Side-chain changes in a nanobody against the CsiE PRD domain

Target, the PRD domain of the stationary phase-inducible protein CsiE from Escherichia coli: QRDRQLRQSIKRLVNHFRELGNVRFYDEQGLCDQLYTHLAQALNRSLFAIGIDNTLPEEFARLYPRLVRTTRAALAGFESEYGVHLSDEESGLVAVIFGAWLMQENDL

Starting nanobody (VHH): EVQLVESGGGVVQPGGSLRLSCAASGFTFDFHNMHWVRQAPGKGPEWVSSIRLFTDTTLYADSVKGRFTISRDNSKNTLYLQMNSLRPEDTALYYCARTTGRSRRPGNPERFSDYSSQGTLVTVSS

The two are predicted to dock like this:
């Protein structure tokens, strides 16, 4: 099933991010579900050359450059699996999702 | 391989100052809460201070508030503890720590256990 394949690809993406950052996610299924919702639509946008217009990823990259770079690196396998190159805007939104989950699960 | 290496300890008189450093490698430093923990002779570990990932929000044990300042430089993968107005009761082996285990479980003793190499000794004595 295509839905099952995308969910497996997202699990690999999360695993790559975990390895690169040496981090842990306690609610990994919730993270995967949120990424599924976003990335299913991001793949559709990429197939039809539809851009998203926002500056949030640019500000986020200035504040958290390693998060953005780590997210880009983790996405490389996902991009190869689907034959796409996600824009800075799209990959930046994925970085926001990873960052929010890291903060949420590591509350002091 | 995760490594944490502390430095900057020494012997100082009461009222003196020291700055401790902790060099980190083997993980993305920015993605973790970091902590200072100390262990006085004959006592168990005592949490000293923490700094939150991304926001750098800081927390301190009551015994050190106003005297100690935790900080970090993510570009150098280094954690710091500036210790001012030192007292004899601050004498301890100081460790930096990365949160391990399930960080979302309140009161879990694993929250502050991590791979810390040897610590750095601070002795406050006349």

The site centered on a hydrophobic patch that included target Phe17, Val23, Tyr64, Leu67, Leu102 and Met103, covered by binder Phe31, Leu53 and Phe54. At one edge, target Arg66 formed a salt bridge with binder Asp30. Elsewhere the patch was bordered by a target loop bearing Asn22, Arg24 and Tyr26, and by the target's tail, Asn106 to Leu108, which met binder Asn33 and Arg52.

All structures and effects on binding described here were computed, with nothing measured at the bench. Residues are numbered sequentially along each chain, not by an antibody scheme. Every mutation was made in the binder, and each trial was compared with the parent, meaning the best design up to that point.

1. p.Ser50Leu ranked worse than the parent. Both side chains rested against target Leu108, but with leucine present, binder Asn33 shifted from that residue to target Asn106, and binder Arg52 lost its hydrogen bond to the backbone of target Met103. The extra bulk may have disturbed the seating of the tail.

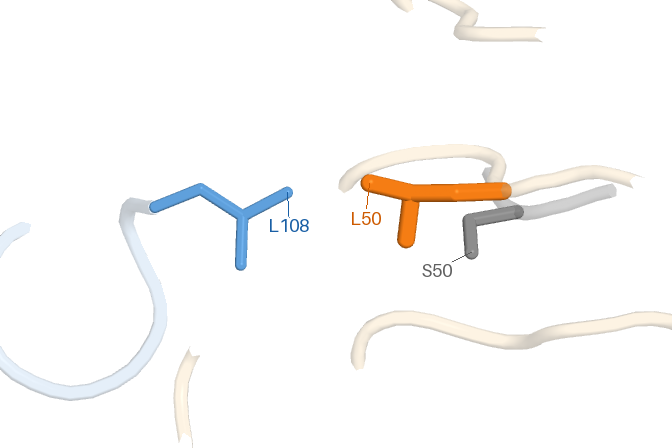
p.Ser50Leu beside target Leu108, with the old side chain gray, the new one orange and the target blue. Dashes in these pictures mark polar contacts in a single prediction; the discussion ignores those that don't recur across predictions.

2. p.Asp30Glu left predicted affinity about the same. The longer acid still lay against target Arg66 but no longer formed the salt bridge, and binder Asn74 and Asn77 lost their hydrogen bonds to that arginine. Gains elsewhere, including a salt bridge from binder Arg102 to target Glu105, may have compensated.

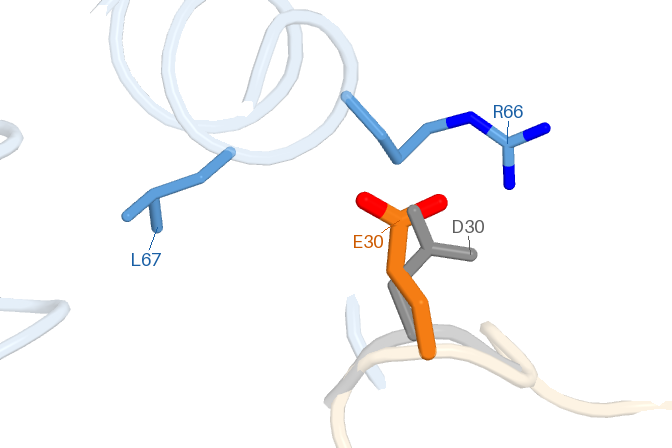
p.Asp30Glu with target Arg66 and Leu67.

3. p.Ser103His was neither favored nor disfavored by the calculation. Serine had only grazed target Glu105, Asn106 and Asp107, and histidine just reached the last of these. Neither side chain appeared to contribute much.

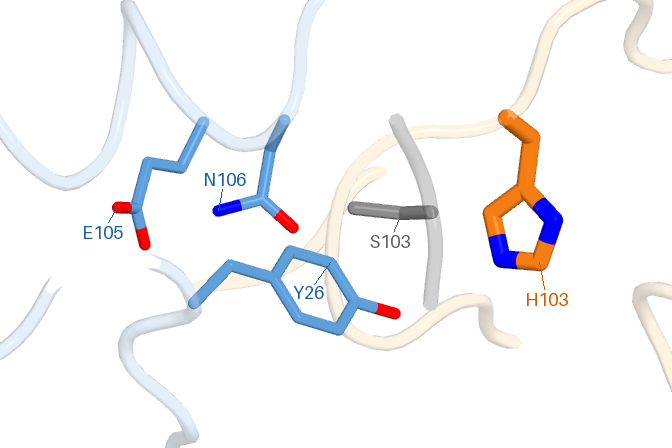
p.Ser103His near target Tyr26, Glu105 and Asn106.

4. p.Leu53Tyr ranked far worse. Leucine had made a nonpolar contact with target Leu102, whereas the tyrosine variant could not be placed reliably on the target. A rigid ring with a polar hydroxyl may not fit this part of the patch, although no dependable structure was available to show it.

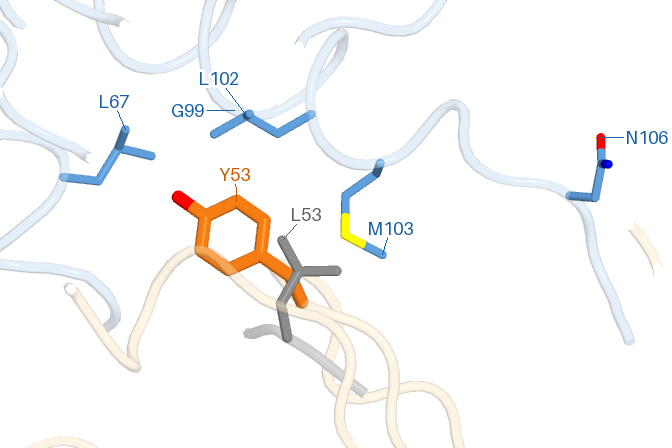
p.Leu53Tyr among target Leu67, Gly99, Leu102, Met103 and Asn106.

5. p.Thr28Val + p.Asp30Glu + p.Asn33Thr ranked about level with the parent. Valine, lacking a hydroxyl, gave up threonine's hydrogen bond to the backbone of target Leu20, while its own backbone bonded to target Gly21. Glutamate again made no salt bridge with target Arg66, and binder Thr33 touched target Asn106 without the former hydrogen bond. A new bond from binder Arg98 to the backbone of target Asn22 may have offset some of these losses.

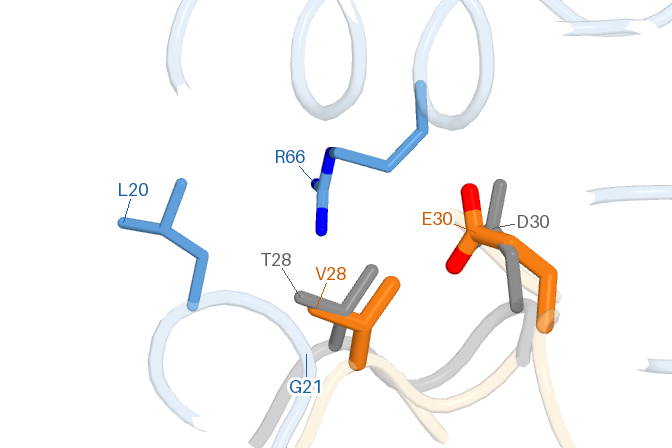
p.Thr28Val + p.Asp30Glu with target Leu20, Gly21 and Arg66.

6. With p.Thr28Val + p.Asn33Thr + p.Gly101Arg, predicted affinity hardly moved. Binder Val28 retained contact only with target Gly21, and binder Thr33 preserved the bond to the backbone of target Asn106 but left target Leu108. The new arginine leaned on target Tyr26 and bonded to it through its own backbone. Gains and losses seemed to cancel.

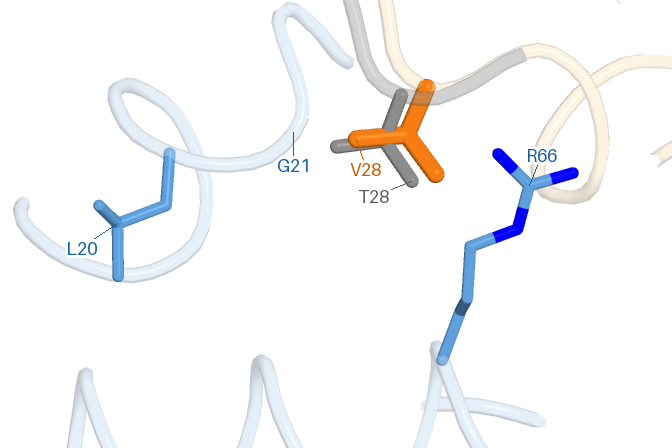
p.Thr28Val beside target Leu20, Gly21 and Arg66.

7. p.Gly101Arg alone made no appreciable difference to the ranking. Glycine had skimmed target Arg24 and Tyr26, and arginine merely brushed the tyrosine. A long side chain is expected to add little unless it finds a steady partner.

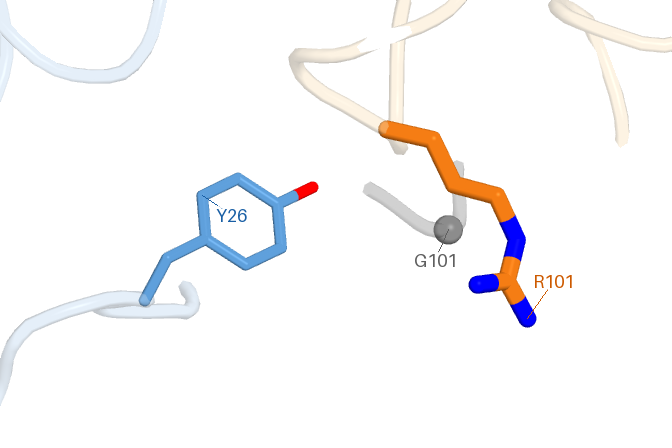
p.Gly101Arg with target Tyr26.

8. p.Phe31Trp was strongly disfavored by the calculation. Phenylalanine had occupied a pocket lined by target Phe17, Gly21, Val23, Arg66, Leu67, Thr70 and Leu102. With tryptophan, no trustworthy binding arrangement emerged. The likely reason was size: a pocket that closely surrounds a phenyl ring may have no room for an indole.

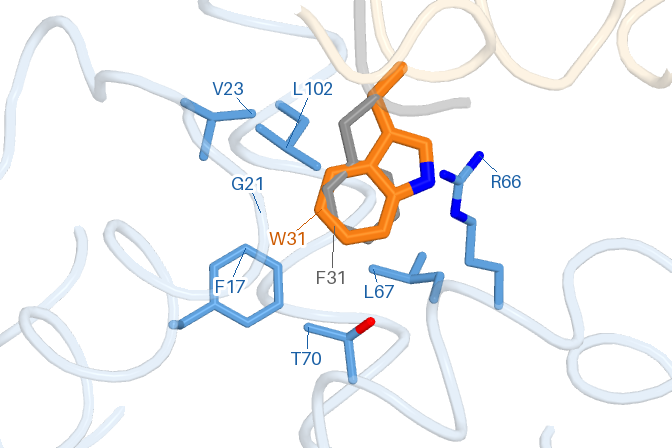
p.Phe31Trp among target Phe17, Gly21, Val23, Arg66, Leu67, Thr70 and Leu102.

9. p.Phe27Leu ranked about the same as the parent. Contact with target Asn22 became marginal, and neighboring binder Thr28 and Asp30 also lost contacts, while binder Arg98 and Thr100 gained hydrogen bonds to the target loop. The aromatic ring at this edge position appeared dispensable.

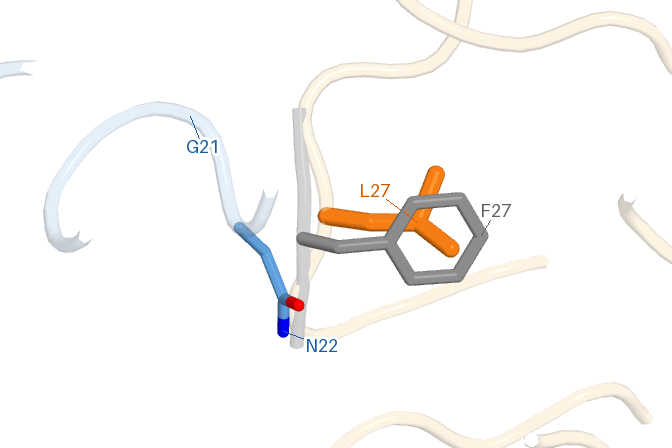
p.Phe27Leu next to target Gly21 and Asn22.

10. p.Pro109Ile slightly increased predicted affinity, and the variant replaced the starting design as parent. Neither residue held a steady contact with the target, and hydrogen bonds to the backbones of target Gly21 and Met103 were lost, so the contacts did not explain the gain. Removing proline's backbone constraint may have let the binder's long third loop settle differently.

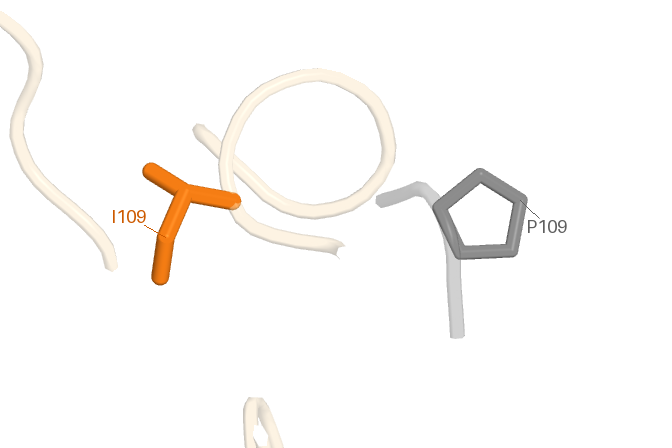
p.Pro109Ile, with the old binder overlaid on the new pose and no target residue near enough to draw.

11. p.Thr28His + p.Arg102Ile + p.Arg104Val ranked far worse than the new parent. Binder Thr28 had bonded to the backbone of target Leu20, binder Arg102 had lain against target Tyr26, and binder Arg104 had lightly touched the tail. The variant's position on the target was uncertain. Crowding by histidine or the change from charged to hydrophobic loop residues could have been responsible, but the trial did not separate them.

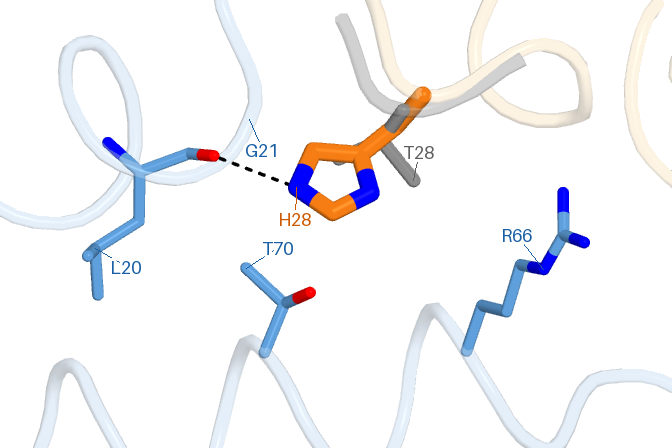
p.Thr28His with target Leu20, Gly21, Arg66 and Thr70.

12. For p.Phe54Val + p.Thr55Met + p.Gly101Met, predicted affinity decreased sharply, and no convincing complex was obtained. In the parent, binder Phe54 covered target Tyr64, Leu67, Gly99, Leu102 and Met103, a surface that valine is probably too small to span. Binder Thr55 had been peripheral, but the backbone of binder Gly101 had bonded to target Asn106, so losing the ring was not the only possible cause.

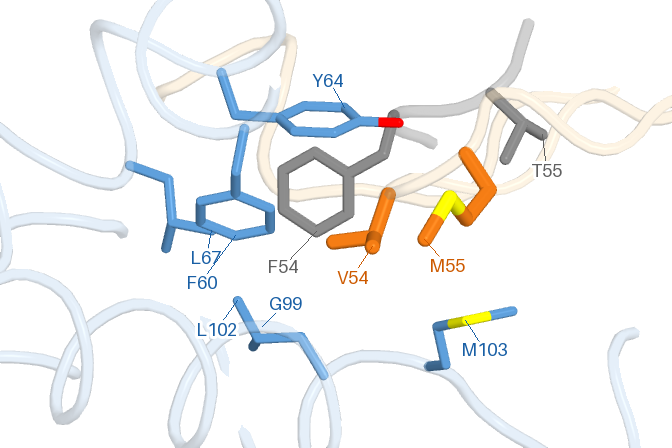
p.Phe54Val + p.Thr55Met among target Phe60, Tyr64, Leu67, Gly99, Leu102 and Met103.

13. p.Thr55Leu + p.Arg98Thr + p.Ser103Tyr was slightly disfavored by the calculation. Leucine made firmer contact with target Met103, while tyrosine scarcely reached target Asp107. Shortening binder Arg98 removed its hydrogen bond to target Asn22, and the bond from binder Gly101 to target Asn106 also disappeared. These losses may have outweighed the new contacts.

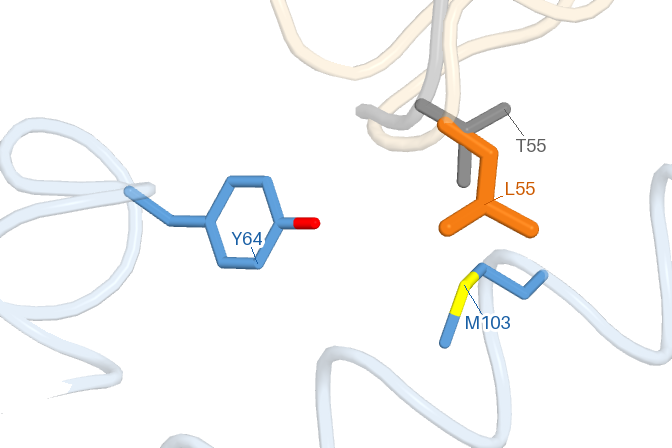
p.Thr55Leu beside target Tyr64 and Met103.

14. p.Gly101Arg, now tried on the parent carrying Ile109, ranked slightly worse. Arginine settled against target Tyr26, and the backbone hydrogen bond at this position switched from target Asn106 to that tyrosine. In trial 7, glycine had no such bond to lose, which may explain why the same mutation was neutral there. A mutation's effect can depend on its background.

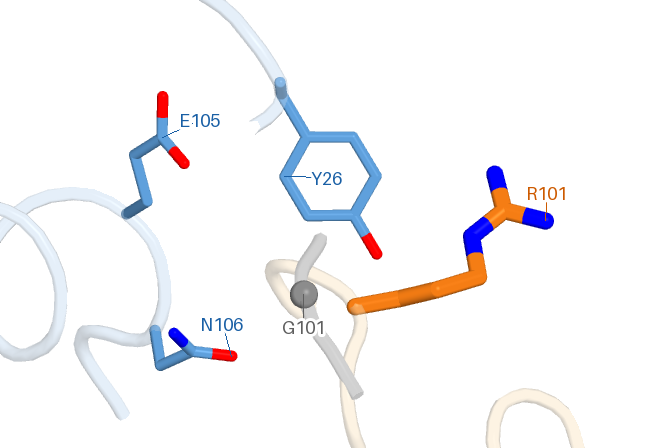
p.Gly101Arg near target Tyr26, Glu105 and Asn106.

15. p.Thr100His ranked better and was carried forward. Threonine had contacted target Arg24 and bonded to target Tyr26 through its backbone. Histidine kept the contact and used its side chain to hydrogen-bond to both residues. An imidazole reaches farther and can both donate and accept hydrogen bonds, which plausibly suited this polar loop. Binder His32 also regained its bond to the backbone of target Gly21.

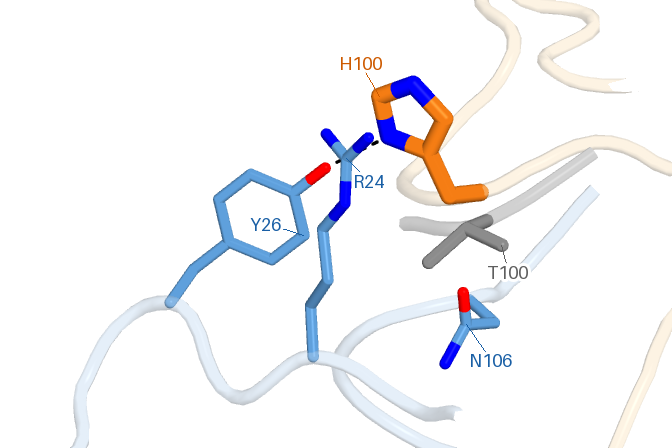
p.Thr100His with target Arg24, Tyr26 and Asn106.

16. p.Arg52Asp + p.His100Gln + p.Ser103Val decreased predicted affinity. Binder Arg52 had formed a salt bridge with target Asp107 and lain along target Leu108, whereas aspartate found no lasting partner. Glutamine exchanged histidine's hydrogen bonds for backbone-mediated ones with target Arg24, Leu102 and Asn106, and valine reached target Leu108. Reversing a charge beside the acidic tail was a likely cost, though it could not be separated from the other changes.

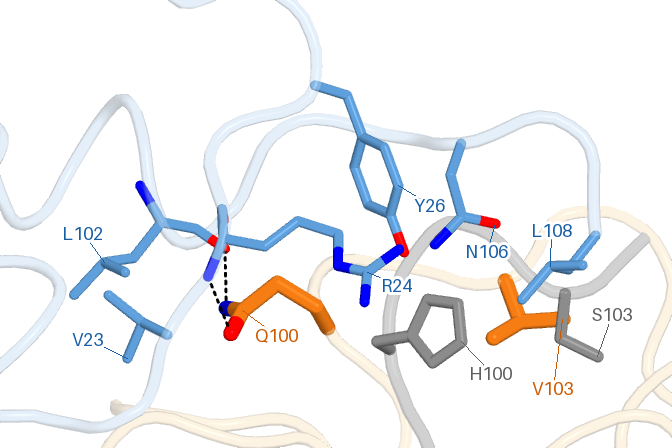
p.His100Gln + p.Ser103Val with target Val23, Arg24, Tyr26, Leu102, Asn106 and Leu108.

17. p.Thr28Val + p.Asp30Glu + p.Asp114Glu was slightly favored by the calculation, and all three mutations were kept. Valine lost the bond to target Leu20 but stayed against target Gly21 and Arg66, and this time binder Glu30 preserved the salt bridge to that arginine. Binder Glu114 formed a salt bridge with target Arg24, which the shorter aspartate had hardly reached. That bridge was a plausible source of the gain, since the other two mutations had appeared in neutral trials, but it was never tested alone.

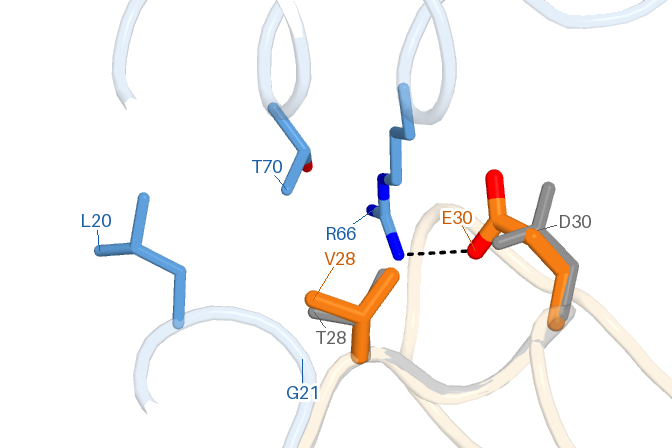
p.Thr28Val + p.Asp30Glu beside target Leu20, Gly21, Arg66 and Thr70.

The best design overall carried p.Thr28Val + p.Asp30Glu + p.Thr100His + p.Pro109Ile + p.Asp114Glu. It ranked far better than the starting nanobody, and its interface was predicted with confidence.

Final sequence: EVQLVESGGGVVQPGGSLRLSCAASGFVFEFHNMHWVRQAPGKGPEWVSSIRLFTDTTLYADSVKGRFTISRDNSKNTLYLQMNSLRPEDTALYYCARTHGRSRRPGNIERFSEYSSQGTLVTVSS

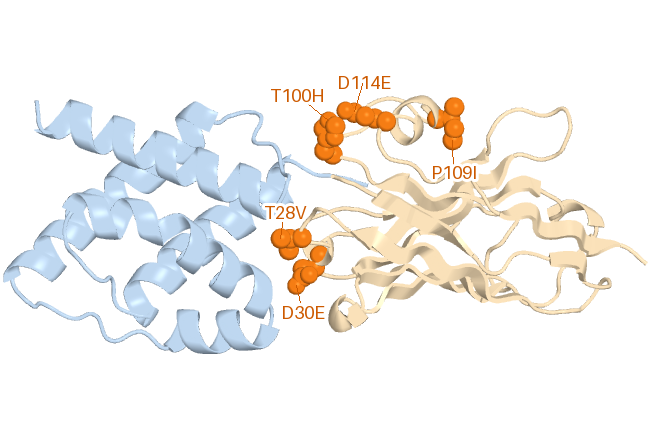
The whole final complex, with the target pale blue, the binder pale orange and the side chains that differ from the start as orange spheres.

Against this target, the predictions favored a closely fitted hydrophobic center, with binder Phe31 in its pocket and binder Leu53 and Phe54 over the helix bearing target Leu102. Around it they favored polar side chains of suitable reach and charge: histidine at binder position 100 for target Arg24 and Tyr26, probably glutamate at 114 for target Arg24, and either acid at 30 facing target Arg66. They also supported keeping binder Ser50 and Gly101 beside the tail and, less certainly, binder Arg52 and Arg98. Isoleucine at binder position 109 was mildly preferred without a steady target contact, while positions 27 and 103 tolerated their single substitutions.

The changes to avoid, according to the predictions, were above all larger aromatic residues at binder positions 31 and 53, followed by added bulk at 50. Combined mutations also cautioned against shrinking binder Phe54, placing an acid at 52, or pairing histidine at 28 with hydrophobic replacements for binder Arg102 and Arg104.